Target: Four helix bundle protein, from Bacteria (possibly one domain of a longer protein), sequence: MTEGNKSKPITSFKDLVIWKTGKELAADIYRITQSFPQEERFGLTDQMRRTSVSIPSNIAEGFNRKYSTDYKKFLYMALGFCGELDTQLEIALMLRLTNPAQIQKVVEKISHESGMLRKLLEKIEASIKERKGLKQKTSFEAPGASPDQT
Starting binder, a nanobody: QVQLVETGGGLVQAGGSLRLSCVASGGTLSNYEVGWFRQAPGKERDFVAGIVWIIGLTYYQDSVKGRFTISRDNAKNTVYLQMNSLKPEDTAVYYCKAAVMRHFPGEGGSEVWGRGTLVTVSS

Predicted complex (target, then binder):
């Protein structure tokens, strides 16, 4: 490691709290669904596990993209999977595959993850809008005369 | 596409150990869940152990907990199954499976199986 680059903020998706929280969510879902009846192996168990892994996976993929518009797209997919996972937990409760005590902390963690994703998305969207506004101002700044002519 | 090859099967006495290897080629396993399944003669293929590659989460069928350990080697694109305290009931063809964990339309059924490796545990 060279001395020329000492200030390194977040340099890997693994440094992101949203990724770490997403990984924790997946581990929680695998634990919860371990007790589901075997007939759910290709049903709700499989769906919940896939959804939960998709959250950190989409965060990681978006982080590795060059463009903010791509990053935004993948973060929105991760946010969507948070909603899907929350819904799947509600369905699991309805079907008596789990109970509120077993999922209370996971539901809170999903809400926390969603909030963090929304905050990051707002920042990214604002940055994209700022770039578009700057680009339009640069194109527009050269008229030099009043636009009003009758 | 990812292709899987299992090795390490053989004949072993009860109480013995074997280590199975599943080597992947034609792609990385980073978006996959990889698992071991086994099929005894005349029986259905049963889950044994799995690992979710990106997060390193491992999980096991109750009958093998404490005796079997699944692990991975990222550099070799390989999944291992260490089988200790083997019993005659563990006799089966062992299969490696990789399934894509991505949630996209049309990808929910994307999975790859190896050809299997025979494990025989003599009493």

Every structure and every binding outcome below was computed, and none was measured at the bench.

## Trial 1: Y59->Q + R102->I

As a result of Y59->Q + R102->I, predicted affinity toward the target was lost, and the starting design stayed as the current lead. In that lead, the binder's Y59, in CDR2, packed against the target's Y30, while R102, in CDR3, formed a salt bridge with the target's E61. The variant's model settled on no reliable placement for either new side chain. Isoleucine carries no charge to pair with E61, which may account for part of the loss, but the two edits were not separated.

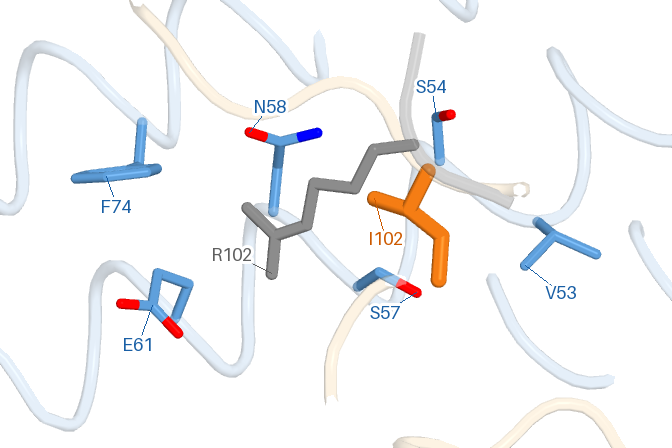
Close-up of R102->I, with the old side chain in gray, the new one in orange and target residues V53, S54, S57, N58, E61 and F74 in blue. Dashes in these pictures mark polar contacts in a single prediction; the text follows the consensus of the predictions, so the two can differ.

## Trial 2: M101->F

Predicted binding affinity following M101->F turned out lower, so the edit was dropped. M101 sits in CDR3 of the binder, where its side chain lay against the target's R50 and V53 and its backbone hydrogen-bonded to S54. The model could not place F101 with confidence. One inference is that the stiffer, bulkier aromatic ring suited a space that flexible methionine had filled less well.

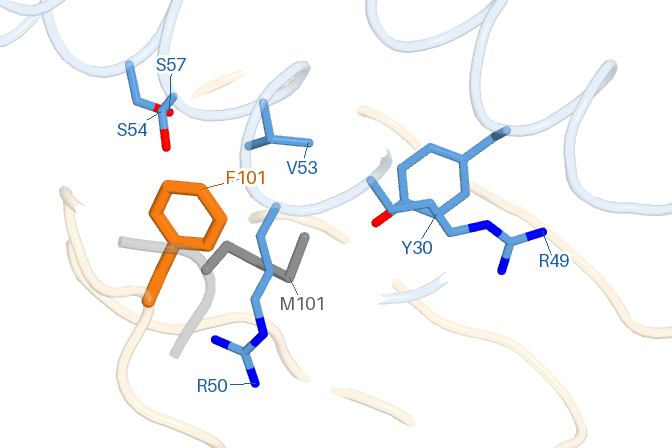
Close-up of M101->F beside target residues Y30, R49, R50, V53, S54 and S57.

## Trial 3: V52->F + R102->Q

The V52->F + R102->Q variant bound the target much worse, probably, according to the prediction. The current lead was still the starting design. Its V52, in CDR2, nestled against the target's Y30 and V53, and its R102 paired with E61. Neither replacement had a dependable position in the model. Glutamine is polar but uncharged, so it could not have kept the salt bridge. How much of the damage came from the larger side chain at 52 remained open.

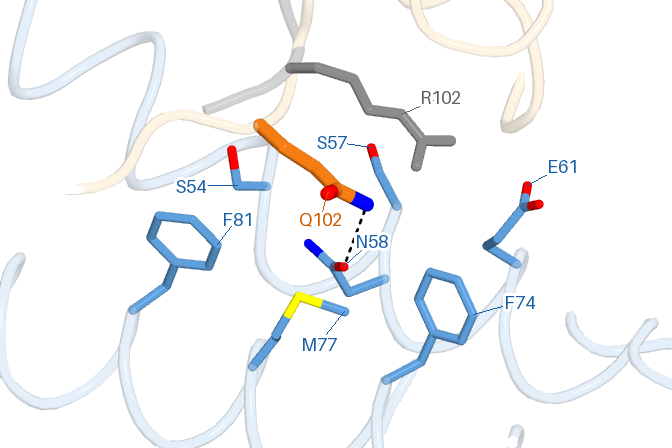
Close-up of R102->Q, with target residues S54, S57, N58, E61, F74, M77 and F81.

## Trial 4: I55->T + L57->P

With I55->T + L57->P applied to the binder, binding was predicted to go down sharply, and the lead did not change. Both residues belong to CDR2. I55 had rested on the target's K23, and L57 on A27 and Y30. The variant's contacts could not be read with any certainty. Both edits trimmed greasy surface, a plausible reason for the drop, though the pair cannot show which one mattered more.

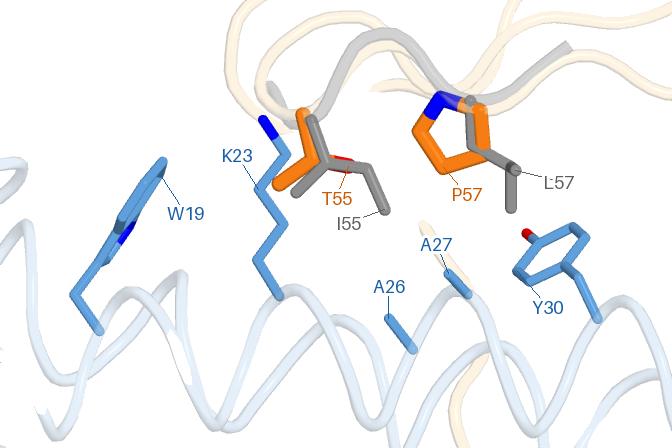
Close-up of I55->T + L57->P, laid onto the earlier design's pose, near target residues W19, K23, A26, A27 and Y30.

## Trial 5: L57->F + Y59->L

Once L57->F + Y59->L was in the sequence, affinity was predicted to be about unchanged, and the lead was kept. F57 still lay against the target's Y30 and now touched R31, but no longer A27. L59 kept the contact with Y30 that Y59 had made, and the binder's I55 picked up A26. Both new side chains were hydrophobic, like much of what they touched, which may be why the swap cost so little.

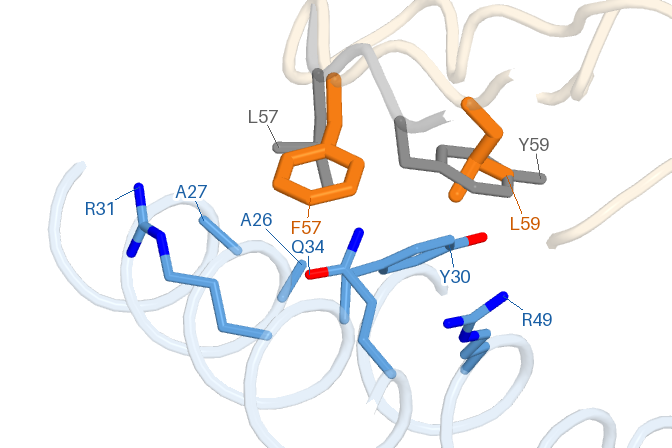
Close-up of L57->F + Y59->L around target residues A26, A27, Y30, R31, Q34 and R49.

## Trial 6: E33->F + R102->Y

As a result of E33->F + R102->Y, much of the predicted affinity toward the target was lost, and the edits were not carried forward. E33, in CDR1, had hydrogen-bonded to the target's Y30, and R102 had held its salt bridge to E61. No trustworthy arrangement emerged for either aromatic replacement. Both edits removed a charge, and tyrosine at 102 could not pair with E61 as arginine had. The separate contributions stayed unknown.

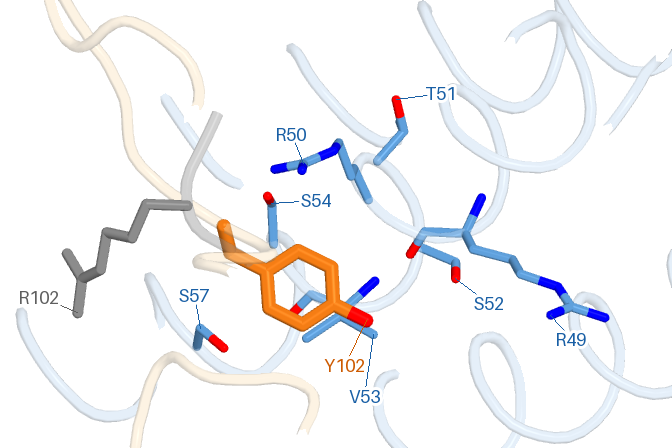
Close-up of R102->Y, laid onto the earlier design's pose, with target residues R49, R50, T51, S52, V53, S54 and S57.

## Trial 7: A99->Q + F104->G

Predicted binding affinity following A99->Q + F104->G turned out higher, and both edits entered the current lead. Both positions are in CDR3. A99 had made only marginal contact with the target's R50, whereas Q99 lay firmly against it. F104 had packed on M77, and G104 made no lasting contact. Elsewhere, the binder's I54 reached the target's F13, while its R72 came near K14, a pairing of like charges. The longer side chain at 99 may have helped, but the gain belongs to the pair.

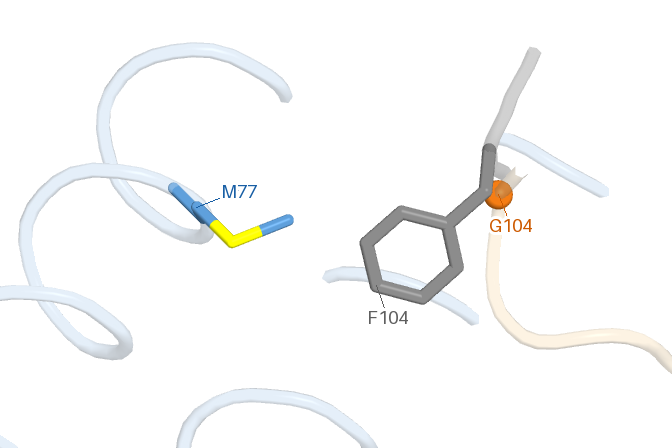
Close-up of F104->G, with target residue M77.

## Trial 8: H103->R

The H103->R variant bound the target much better, probably, by the model's estimate, and R103 joined Q99 and G104 in the current lead. H103, in CDR3, had packed on the target's F81 and hydrogen-bonded to S54 through its backbone. R103 kept both contacts and added a hydrogen bond to T51, a backbone one to N58 and a salt bridge with E84. The binder's P105 also settled against K73, F74 and M77. Arginine's positive charge opposite E84 is a likely contributor.

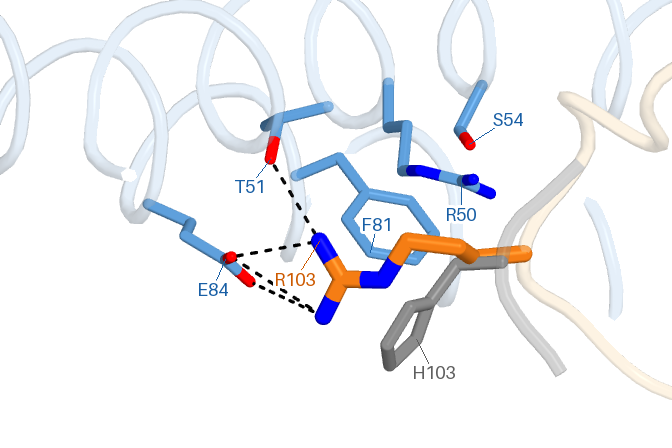
Close-up of H103->R, with target residues R50, T51, S54, F81 and E84.

## Trial 9: I54->S

With I54->S applied to the binder, binding was predicted to go down, so I54 stayed. This CDR2 residue had packed on the target's F13 in the current lead. S54 gave up that contact and hydrogen-bonded to the target's S57 instead. The exchange suggests that greasy contact with the aromatic F13 was worth more here than one added polar bond.

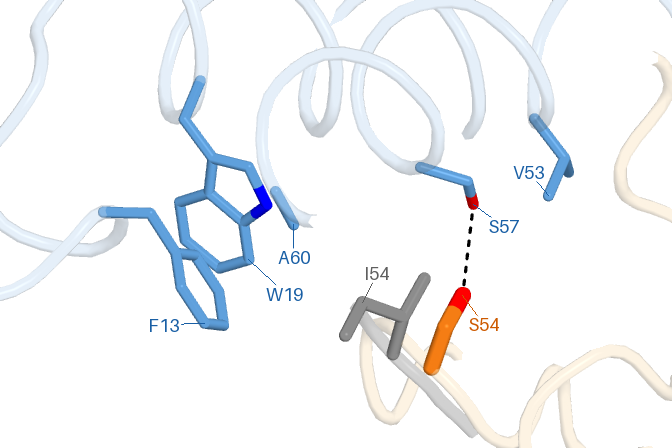
Close-up of I54->S among target residues F13, W19, V53, S57 and A60.

## Trial 10: V52->I + R103->G

Once V52->I + R103->G was in the sequence, affinity was predicted to be far lower, and the lead was unchanged. V52 had touched the target's Y30 and V53, while R103 had bonded to T51, S54 and N58, packed on F81 and paired with E84. The model offered no clear position for either new residue. Glycine has no side chain with which to reach E84, a probable part of the loss. The effect of the modest change at 52 could not be isolated.

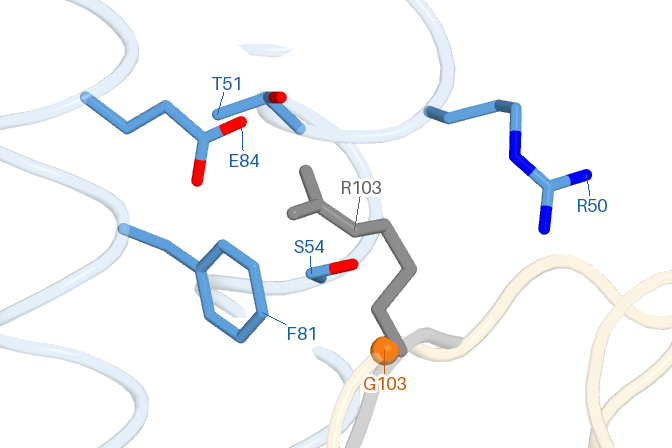
Close-up of R103->G, with target residues R50, T51, S54, F81 and E84.

## Trial 11: V52->S + L57->I

As a result of V52->S + L57->I, predicted affinity toward the target was largely lost, and neither edit was kept. S52 still touched the target's Y30 but not V53. I57 kept L57's contacts with A27 and Y30. Around them, the binder's I54 let go of F13, and I55 traded K23 and P56 for A26 and Y30. Serine's smaller, polar side chain may have suited V53 poorly, though the edits were only tested together.

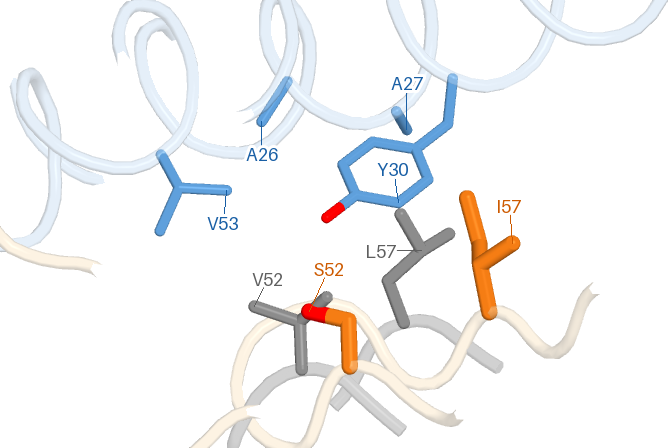
Close-up of V52->S + L57->I, with target residues A26, A27, Y30 and V53.

## Trial 12: E33->D

Predicted binding affinity following E33->D turned out far lower, and E33 was retained. Aspartate has the same charge as glutamate on a shorter side chain, and D33 still hydrogen-bonded to the target's Y30. The listed contact therefore does not explain the size of the drop. The result does show that keeping the charge and this bond was not enough in the model.

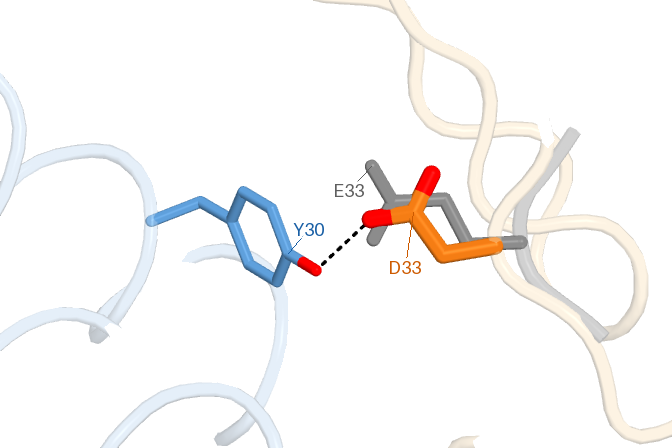
Close-up of E33->D beside target residue Y30.

## Trial 13: L57->S + M101->A

The L57->S + M101->A variant bound the target much worse, probably, in the computed ranking, and the lead stood. L57 had covered the target's A27 and Y30. M101 had lain on R50 and V53, with its backbone bonded to S54. Neither replacement was placed convincingly. Both were smaller, so lost packing surface is a reasonable inference, with the blame undivided.

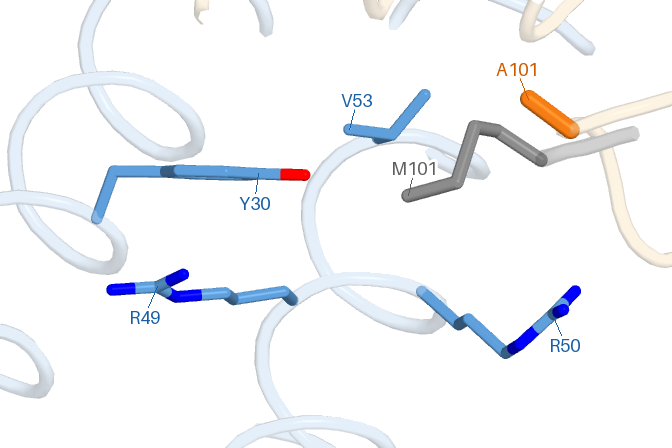
Close-up of M101->A, with target residues Y30, R49, R50 and V53.

## Trial 14: L57->F

With L57->F applied to the binder, binding was predicted to stay about flat, and L57 remained in the lead. F57 kept the contacts with the target's A27 and Y30 and added one with R31. Another large hydrophobic side chain evidently served in the model, but the extra contact brought no visible benefit.

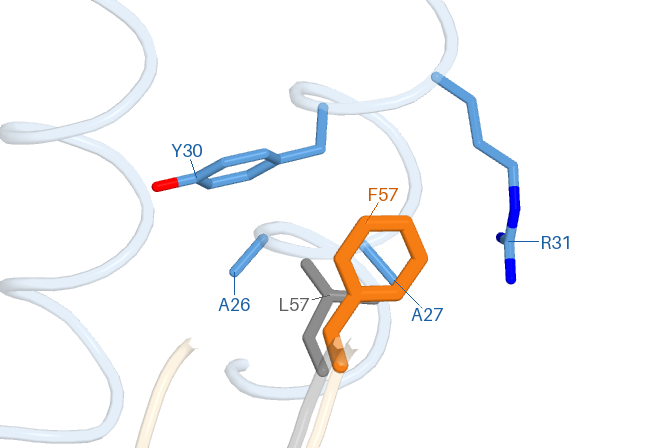
Close-up of L57->F, with target residues A26, A27, Y30 and R31.

## Trial 15: I55->F + Q99->E

Once I55->F + Q99->E was in the sequence, affinity was predicted to be far lower, and both edits were discarded. I55 had packed on the target's K23 and P56, and Q99 on R50. The variant's placement was too uncertain to interpret. A negative charge at 99 might have been expected to suit positive R50, so simple charge matching does not explain the result, and the pair leaves the cause open.

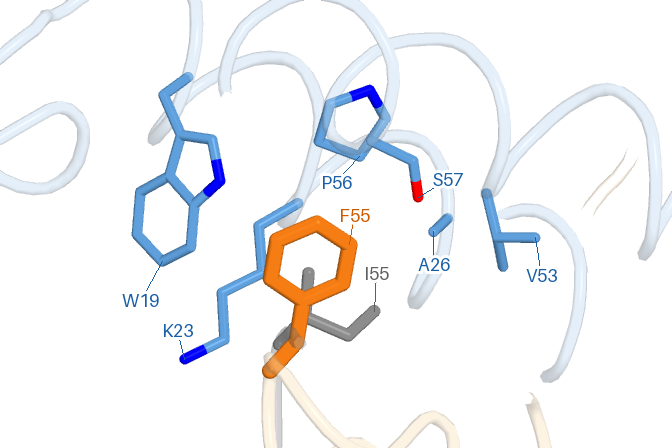
Close-up of I55->F, with target residues W19, K23, A26, V53, P56 and S57.

## Trial 16: V100->Y + E111->D

As a result of V100->Y + E111->D, predicted affinity toward the target was gained, and both edits were carried into the lead. Both positions are in CDR3. Y100 kept the backbone hydrogen bond to the target's R50 that V100 had made. E111 had made no steady contact, whereas D111 formed a salt bridge with R50, and the binder's Q99 gained a hydrogen bond to D46. The new pairing of opposite charges may have helped, but the edits were not tested apart.

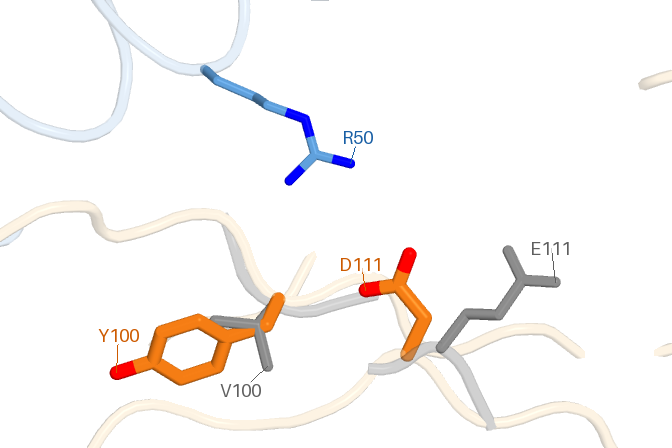
Close-up of V100->Y + E111->D, with target residue R50.

## The final design

The lead after trial 16 was the overall best, with predicted binding far better than the start. It carried A99->Q, V100->Y, H103->R, F104->G and E111->D.

Final sequence: QVQLVETGGGLVQAGGSLRLSCVASGGTLSNYEVGWFRQAPGKERDFVAGIVWIIGLTYYQDSVKGRFTISRDNAKNTVYLQMNSLKPEDTAVYYCKAQYMRRGPGEGGSDVWGRGTLVTVSS

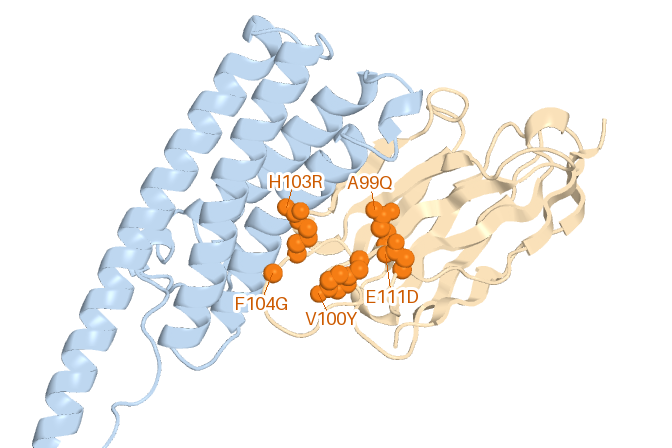
The whole final complex, with the target in pale blue, the binder in pale orange and the side chains that differ from the start as orange spheres.

## What this target wants from a binder

The predictions favor a greasy CDR2 surface against the target's F13, K23, A27, Y30, V53 and P56. I54 has the clearest support, since serine alone weakened predicted binding. At 57, leucine and phenylalanine served about equally, while the variants with proline, serine or isoleucine fell far behind, each alongside another edit. Leucine at 59 was tolerated beside L57->F. V52 and I55 are best left alone, though their replacements were only tried in pairs.

In CDR3, arginine at 103 is the strongest single lesson: it reaches E84 and T51 while resting on F81. Methionine at 101 is favored over phenylalanine, and alanine there also fared badly, in a pair. Arginine at 102 looks worth keeping near E61 and N58, since every variant with an uncharged replacement lost ground, always with a second edit present. Q99 and D111 address the target's R50, but their gains came within pairs.

In CDR1, glutamate at 33 should stay, as even aspartate was predicted to cost a great deal. Above all, the predictions advise against shrinking the greasy contacts or removing the arginines that face the target's acidic residues.